# Designing a nanobody against an AHH domain-containing protein

The target is an AHH domain-containing protein from the Chryseobacterium group.

Target sequence: MLKGDLRQAHHIIPWELYDNPVVQKASLSSNAFHMNEAINGIPLNNVQHYGSHANYNARIEQYLNNWNAANPNATPDQAYNYAMYIIQKAKTAIQNNPTIKINDLIF

Starting nanobody, numbered sequentially along the chain: QVQLQESGGGLVQPGGSLRLSCAASGSISSYDFLGWYRQPPGKQREWVATIDDDDKITYADSVKGRFAISRDNAKNTVYLQMNDLKPEDTAVYYCNAISPKSNSWGQGTQVTVSS

Backbone model:
């Protein structure tokens, strides 16, 4: 364990959304999305992690739910592609804002 | 969907450098994110670097200060300059281009850093 590493692992698509229809459909894709994949993880420093994550979780949920509603006939591979897109979008916002709580991020 | 082909991998000594190229079959300027990932032997694929359509760049902590991502929209090519290479950088490196409707991966190029 590295001394002084206070960062905490964070699910980019949060575990609270395990049962989300897009996440479930993506798990059936050829790449078989899984919430615990390294691609869905990112370290947060203490500033970013502090407090509630409710606004962050709601923003991720809104993206997934809106896409699902707009794409009712999407294949599992299309759902996987969108999940990956949201992961990359959130990751970029998190890493470009190391002094902002993730709950206050706008992305 | 654009096709991506990586090149520039190889065997290099610790402390050495390599430059990876990723040639796209079409316009890379239409993608929201361009990136590099790697899969070390026996491990899951992990993220390395991303450049977005506003040229904002992000890196995994393990490569910050050693790797530099860039792109050339005129040549439809993404680059990864890798300096001060370490044995733990040994992996198959993949180029990725992603938008809301498309997620393209290259076939990968092997980088081996001999210890």
């Amino acid at each position: 364990m590295l001394k002084g590493d206070l960062r905490q692992a964070h699910h980019i698509i949060p575990w609270e959304l395990y049962d989300n229809p897009v996440v479930q459909k993506a798990s059936l894709s050829s790449n078989a999305f899984h919430m615990n994949e390294a691609i869905n993880g990112i370290p947060l420093n203490n500033v970013q992690h502090y407090g509630s994550h409710a606004n962050y979780n709601a923003r991720i949920e809104q993206y997934l739910n809106n896409w699902n509603a707009a794409n009712p006939n999407a294949t599992p591979d299309q759902a996987y592609n969108y999940a990956m897109y949201i992961i990359q979008k959130a990751k970029t916002a998190i890493q470009n804002n190391p002094t902002i709580k993730i709950n206050d991020l706008i992305f | 969907q654009v096709q991506l082909q990586e090149s520039g991998g190889g065997l290099v000594q610790p402390g050495g450098s390599l430059r990876l190229s990723c040639a796209a079959s079409g316009s890379i300027s239409s993608y929201d994110f361009l990136g590099w990932y790697r899969q070390p032997p026996g491990k899951q694929r992990e993220w390395v670097a991303t450049i977005d359509d506003d040229d904002k760049i992000t890196y995994a902590d393990s490569v910050k200060g050693r790797f530099a991502i860039s792109r050339d929209n005129a040549k439809n090519t993404v680059y990864l300059q890798m300096n001060d290479l370490k044995p733990e950088d040994t992996a198959v490196y993949y180029c990725n281009a992603i938008s809301p409707k498309s997620n393209s991966w290259g076939q990968g190029t092997q980088v081996t850093v001999s210890s």

All structures and changes in binding described here come from computation, not experiment.

## Step 1: Lys101→Gly

With Lys101→Gly in CDR3, the nanobody is predicted to bind more weakly, so the starting sequence remains the working design. Lys101 has no lasting contact with the target, and the variant cannot be placed reliably. Lost contacts offer no explanation, though glycine may loosen the loop.

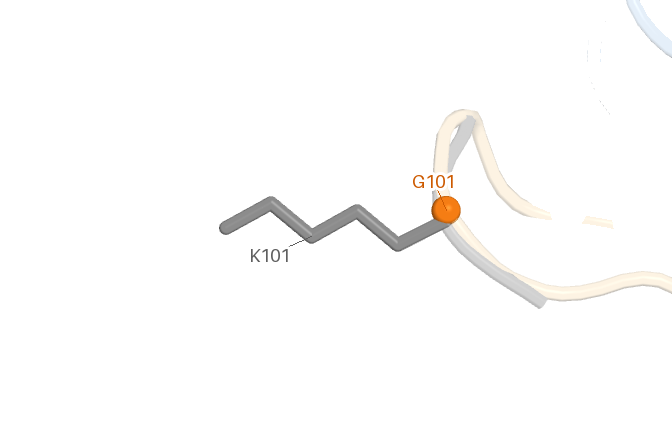
Lys101→Gly, with the old side chain gray and the new orange; target residues, blue in other close-ups, are too distant to appear. Each close-up shows one of several predicted models, with close polar atoms joined by dashes; a bond that most other predictions lack is treated as absent in the text.

## Step 2: Ile98→Lys

Ile98→Lys is predicted to weaken binding greatly and is discarded. Ile98, in CDR3, rests against Met84 and Tyr85 on a target helix. The variant's position is uncertain, but a charge would plausibly be costly on this largely nonpolar patch.

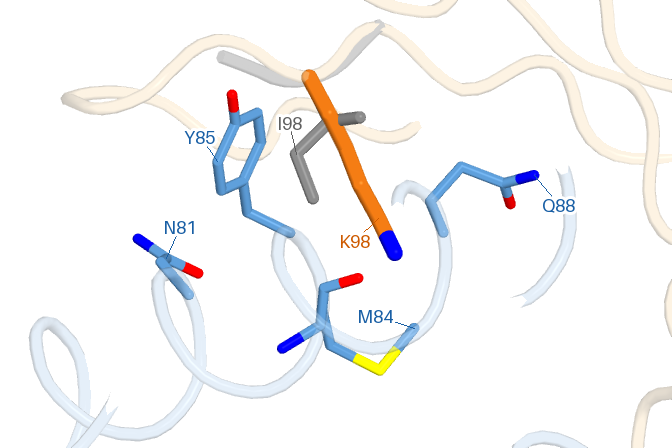
Ile98→Lys, overlaid on the earlier pose, near target Asn81, Met84, Tyr85 and Gln88.

## Step 3: Asp54→Lys/Ile98→Leu

The Asp54→Lys/Ile98→Leu variant is predicted to bind far more weakly and is dropped. Asp54, in CDR2, has no stable target contact. Leucine keeps position 98 hydrophobic but branches differently, which might spoil the fit against target Met84 and Tyr85. No dependable pose emerges, and the charge reversal could also be responsible.

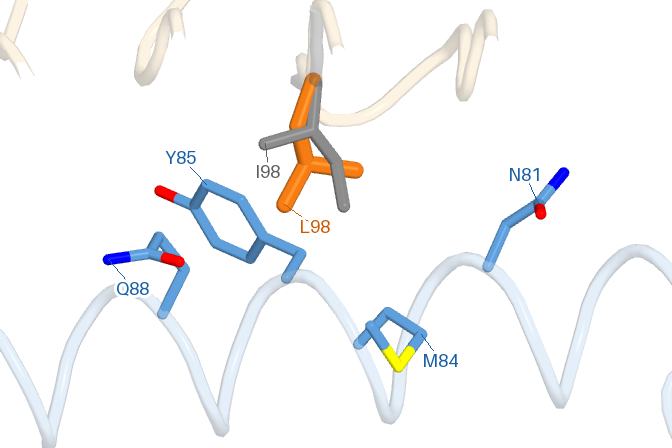
Ile98→Leu, overlaid on the earlier pose, near target Asn81, Met84, Tyr85 and Gln88.

## Step 4: Pro100→Ile

Pro100→Ile gives weaker predicted binding, leaving the working design unchanged. Pro100, in CDR3, lies against the ring of target Tyr85. Isoleucine is also nonpolar, but its contacts cannot be modelled with confidence. Its branched shape may suit this spot poorly.

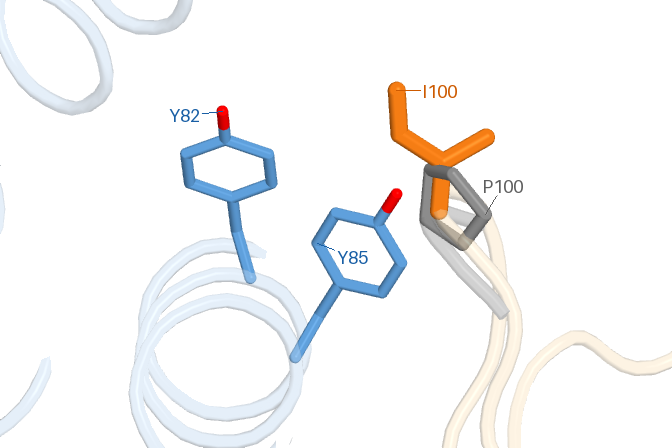
Pro100→Ile beside target Tyr82 and Tyr85.

## Step 5: Tyr59→Phe/Ile98→Phe

Together, Tyr59→Phe/Ile98→Phe are predicted to make the nanobody bind much more weakly, and neither is kept. Tyr59, in CDR2, only grazes target Gln95. A rigid ring at 98 might crowd target Met84 and Tyr85, although the paired change and an uncertain pose leave the cause open.

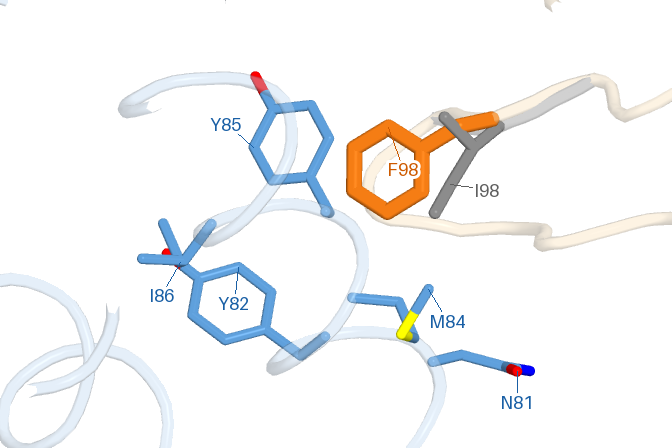
Ile98→Phe, overlaid on the earlier pose, near target Asn81, Tyr82, Met84, Tyr85 and Ile86.

## Step 6: Lys56→Tyr/Pro100→Gly

Predicted binding falls sharply with Lys56→Tyr/Pro100→Gly, so the pair is set aside. Lys56, in CDR2, brushes target Asn96, while glycine at 100 removes the side chain that meets target Tyr85. Either replacement could matter, and the variant has no trustworthy placement.

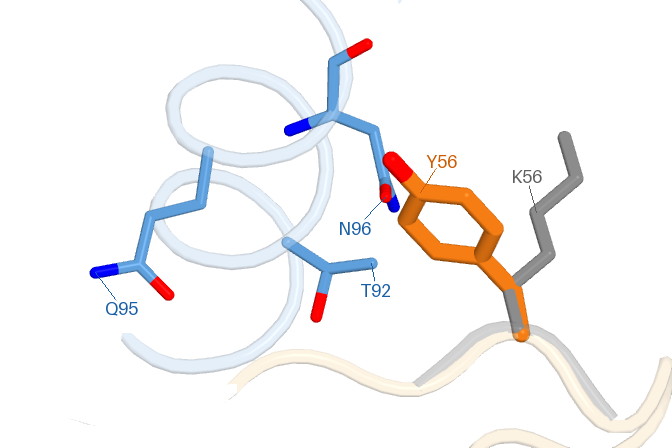
Lys56→Tyr, overlaid on the earlier pose, near target Thr92, Gln95 and Asn96.

## Step 7: Ile57→Leu/Pro100→Tyr

Carrying Ile57→Leu/Pro100→Tyr, the nanobody is predicted to bind more weakly, and the working design stands. Ile57, in CDR2, makes only glancing contact with target Asn96. A tyrosine at 100 could in principle stack on target Tyr85, but the model is too uncertain to support this.

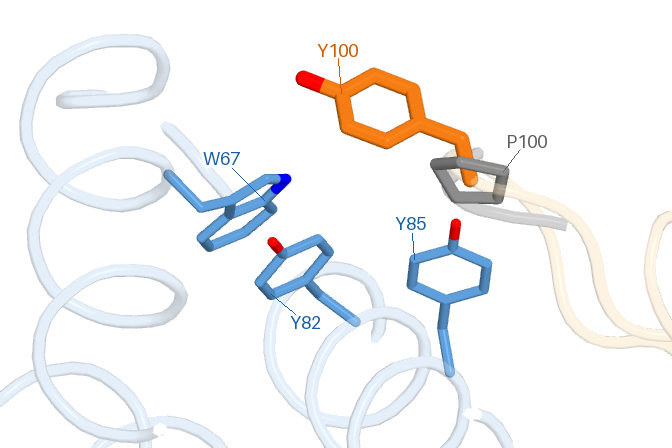
Pro100→Tyr near target Trp67, Tyr82 and Tyr85.

## Step 8: Phe33→Ser/Asn103→Thr

Phe33→Ser/Asn103→Thr brings a large predicted loss of binding and is rejected. Phe33, in CDR1, spans target Tyr85, Gln88, Lys89 and Thr92, while Asn103, in CDR3, hydrogen-bonds to target Asn81. The variant's pose is unresolved. Serine is too small to cover the same stretch of helix, a likely cost, though the two effects cannot be separated.

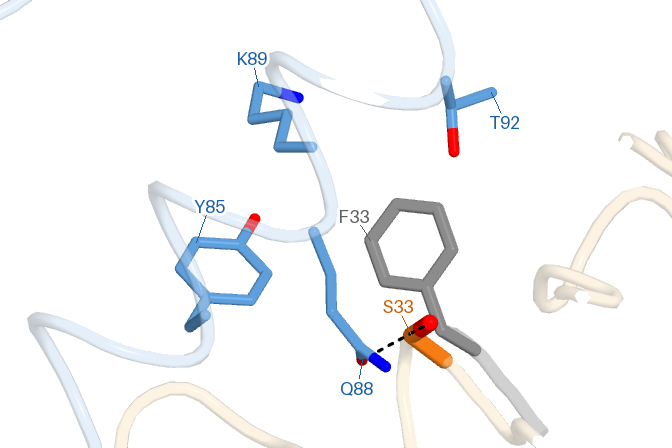
Phe33→Ser facing target Tyr85, Gln88, Lys89 and Thr92.

## Step 9: Asp32→Tyr/Tyr59→Ser

The nanobody bearing Asp32→Tyr/Tyr59→Ser is predicted to bind far more weakly and goes no further. Asp32, in CDR1, sits against target Tyr85 and hydrogen-bonds to it. Tyrosine may be unable to reproduce that arrangement, and losing the ring at 59 could disturb the nanobody itself. Without a reliable pose, both remain conjectures.

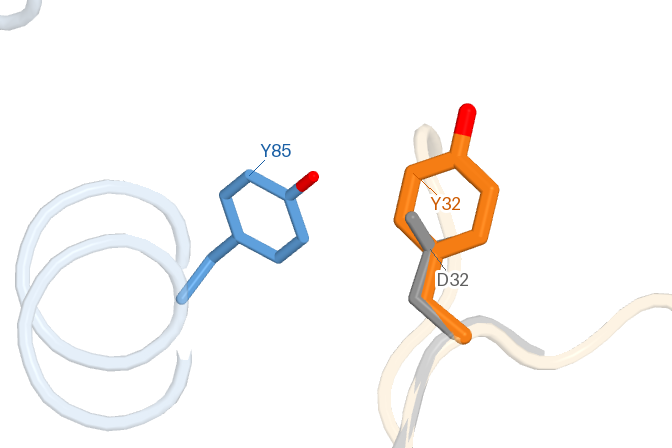
Asp32→Tyr, overlaid on the earlier pose, beside target Tyr85.

## Step 10: Phe33→Trp/Thr50→Asp

Phe33→Trp/Thr50→Asp leaves predicted binding about the same and is not adopted. Trp33 covers the same target residues as phenylalanine and adds a hydrogen bond to Thr92. In CDR2, Asp50 retains threonine's hydrogen bond to target Gln88, gives up the packing against it, and forms a salt bridge with target Lys91.

Elsewhere, nanobody Tyr37 and Thr58 gain hydrogen bonds to target Lys91 and Gln95, respectively, and Ile98 shifts from target Met84 to Gln88. The new polar contacts may only repay the lost packing and the cost of shedding water.

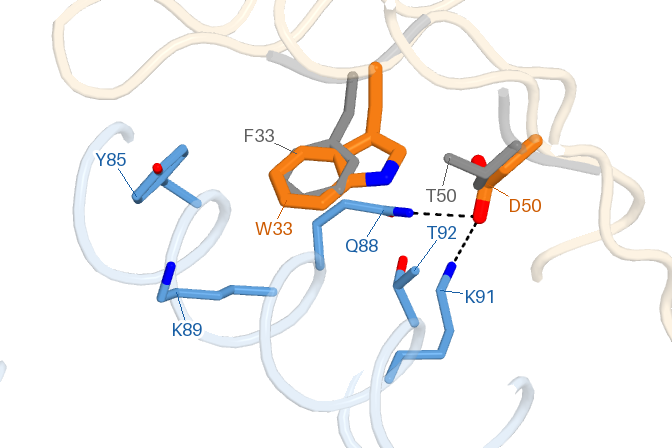
Phe33→Trp/Thr50→Asp with target Tyr85, Gln88, Lys89, Lys91 and Thr92.

## Step 11: Phe33→Trp/Pro100→Val

For Phe33→Trp/Pro100→Val, the prediction is much weaker binding, so the working design stays. Both original residues touch target Tyr85, and the variant cannot be positioned with confidence. Tryptophan is tolerated alongside Asp50 in step 10, which casts suspicion on valine, branched like the isoleucine of step 4, without proving it responsible.

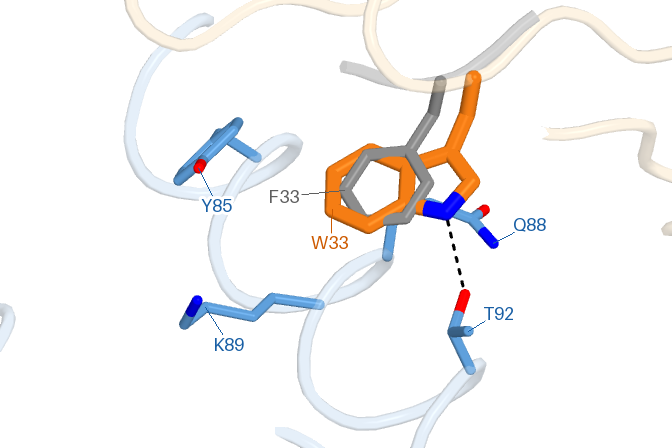
Phe33→Trp facing target Tyr85, Gln88, Lys89 and Thr92.

## Step 12: Thr58→Ser

Thr58→Ser makes little difference to predicted binding and is not retained. Thr58, in CDR2, lies against target Thr92 and Gln95. Serine, a methyl group smaller, exchanges that packing for a hydrogen bond to target Asn96, apparently an even trade.

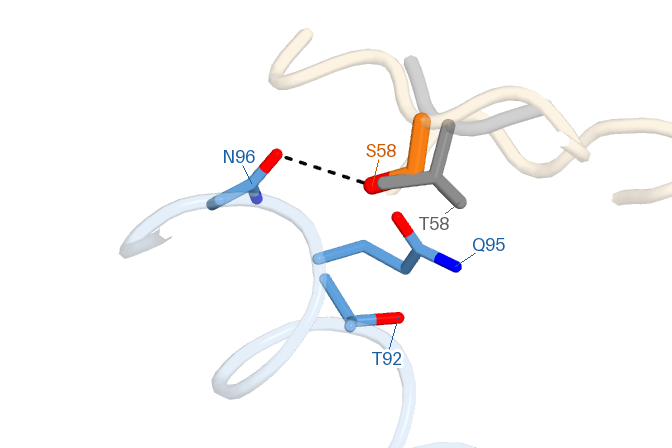
Thr58→Ser near target Thr92, Gln95 and Asn96.

## Step 13: Ile98→Met

With Ile98→Met, the nanobody is predicted to bind more tightly, and this becomes the working design. Methionine keeps the contacts with target Met84 and Tyr85 and also reaches Gln88. The backbone of nanobody Tyr59 gains a hydrogen bond to target Gln95. Methionine probably fits because it is both flexible and uncharged: lysine carries a charge, while isoleucine, leucine and phenylalanine are branched or rigid.

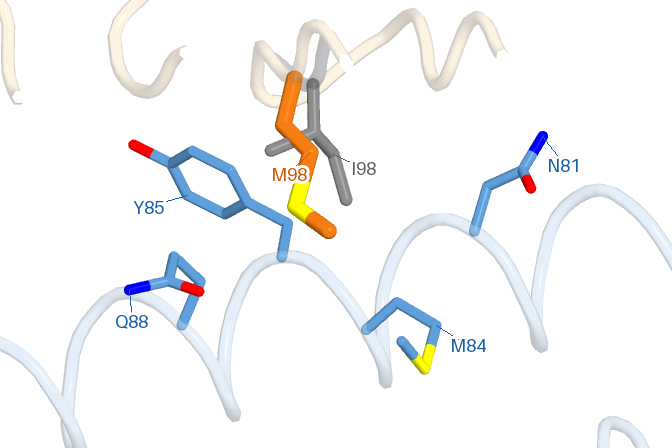
Ile98→Met with target Asn81, Met84, Tyr85 and Gln88.

## Step 14: Ser99→Asn

Predicted binding is essentially unchanged by Ser99→Asn, so serine stays. Either side chain at this CDR3 position only skims target Tyr85, and the larger amide finds no new partner.

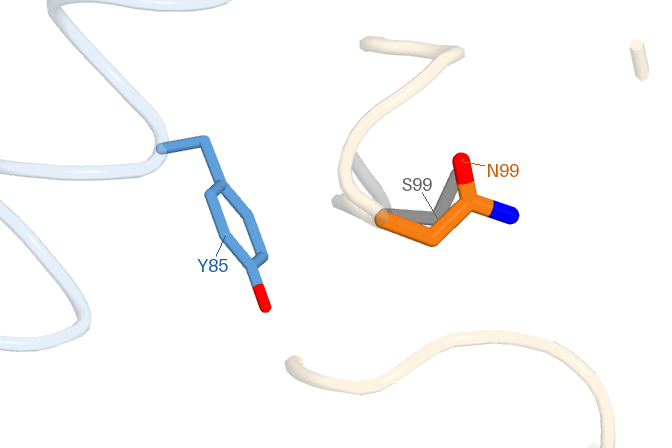
Ser99→Asn near target Tyr85.

## Step 15: Thr58→Tyr

Thr58→Tyr is predicted to tighten binding and joins Met98 in the working design. Threonine at this stage rests only on target Gln95, whereas tyrosine lies against Thr92 and Asn96. Its broad ring likely covers more of the helix than threonine or serine can.

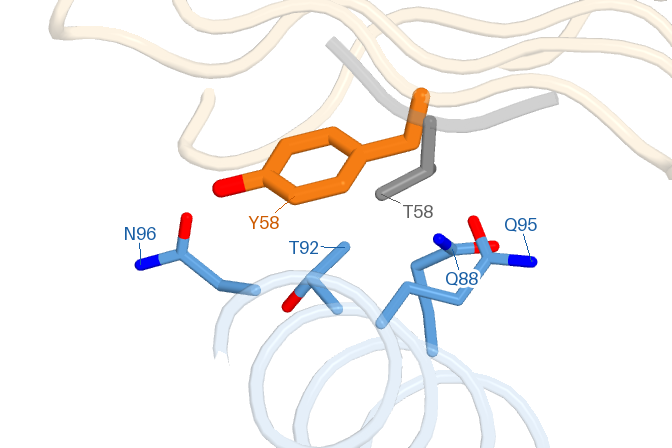
Thr58→Tyr with target Gln88, Thr92, Gln95 and Asn96.

## Step 16: Thr50→Asn

The Thr50→Asn variant is predicted to bind much more weakly, and threonine is kept. Both residues touch and hydrogen-bond to target Gln88, and nanobody Tyr58 even gains contact with target Gln95. The contacts do not account for the loss.

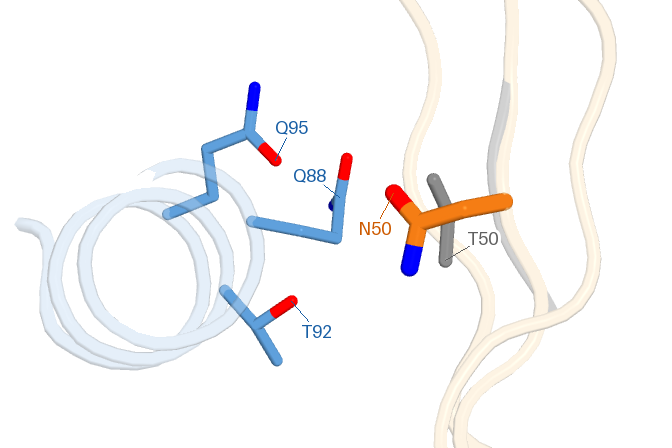
Thr50→Asn with target Gln88, Thr92 and Gln95.

## Step 17: Pro100→Arg/Asn103→Ser

Pro100→Arg/Asn103→Ser yields a nanobody predicted to bind more tightly, and both replacements enter the working design. Arginine lies against target Tyr85, as proline does, and serine takes over asparagine's packing against target Asn81. Framework Tyr37 gains contact with target Met84. Arginine's long chain and flat, charged tip may suit the aromatic ring better than the other residues tried at 100, but neither replacement is tested alone.

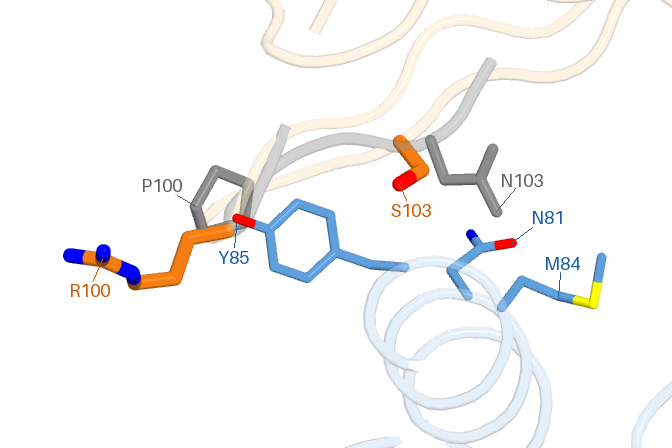
Pro100→Arg/Asn103→Ser with target Asn81, Met84 and Tyr85.

## Step 18: Tyr58→Glu/Ser103→Ala

Tyr58→Glu/Ser103→Ala is predicted to weaken binding, and the pair is discarded. In the working design, Tyr58 covers target Thr92 and Asn96 and now hydrogen-bonds to the latter. Glutamate touches only target Gln95, and nanobody Lys56 loses its own hydrogen bond to Asn96. Alanine preserves the contact with target Asn81, so position 58 is the likelier cause, though it is not isolated.

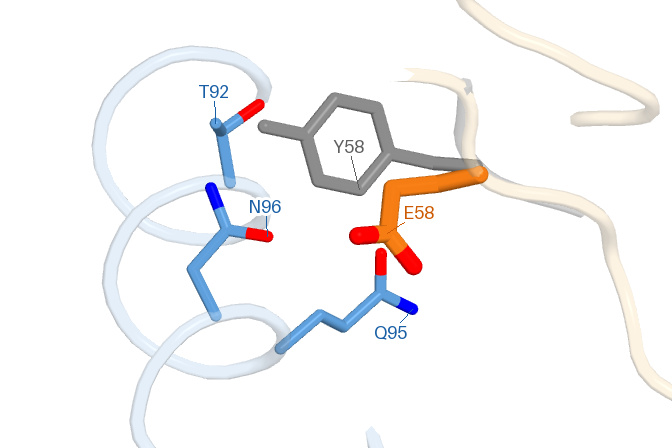
Tyr58→Glu near target Thr92, Gln95 and Asn96.

## The final design

The best design is that of step 17, carrying Thr58→Tyr/Ile98→Met/Pro100→Arg/Asn103→Ser. It is predicted to bind far more tightly than the starting nanobody, and its interface is modelled with confidence.

Final sequence: QVQLQESGGGLVQPGGSLRLSCAASGSISSYDFLGWYRQPPGKQREWVATIDDDDKIYYADSVKGRFAISRDNAKNTVYLQMNDLKPEDTAVYYCNAMSRKSSSWGQGTQVTVSS

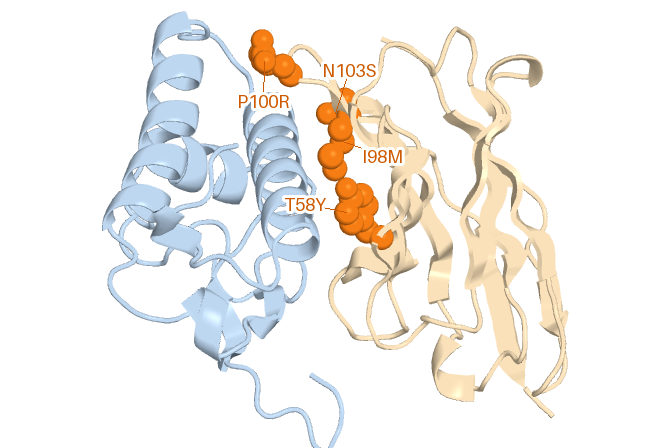
The final complex, with the target pale blue, the nanobody pale orange and the changed side chains as orange spheres.

## What this target wants from a binder

The predictions favor close coverage of the target's helical face from Tyr80 to Asn96. At its center, target Tyr85 meets nanobody Asp32, Phe33, Met98 and Arg100. The preferred pattern is a hydrogen-bonding residue at 32, an aromatic ring at 33 and a flexible, uncharged chain at 98. Arginine at 100 is favored in combination with a small serine at 103. Further along, the predictions favor threonine at 50 against target Gln88 and tyrosine at 58 over target Thr92 and Asn96, where nanobody Lys56 adds a hydrogen bond.

The framework also contributes, although these positions are not varied. Its Tyr37 meets target Ile39, Met84 and Gln88, Trp47 meets Lys91 and Gln95, and Trp105 meets Tyr80, Asn81 and Met84. Framework Asp61 forms a salt bridge with target Arg7, despite lying near the like-charged Asp5.

The predictions argue against lysine at 98, isoleucine at 100, asparagine at 50 and glycine at 101. Less certainly, since they appear only in pairs, they disfavor leucine or phenylalanine at 98, glycine, valine or tyrosine at 100, tyrosine at 32, serine at 33 and glutamate at 58. Extra hydrogen bonds gained at the expense of packing bring no clear predicted benefit.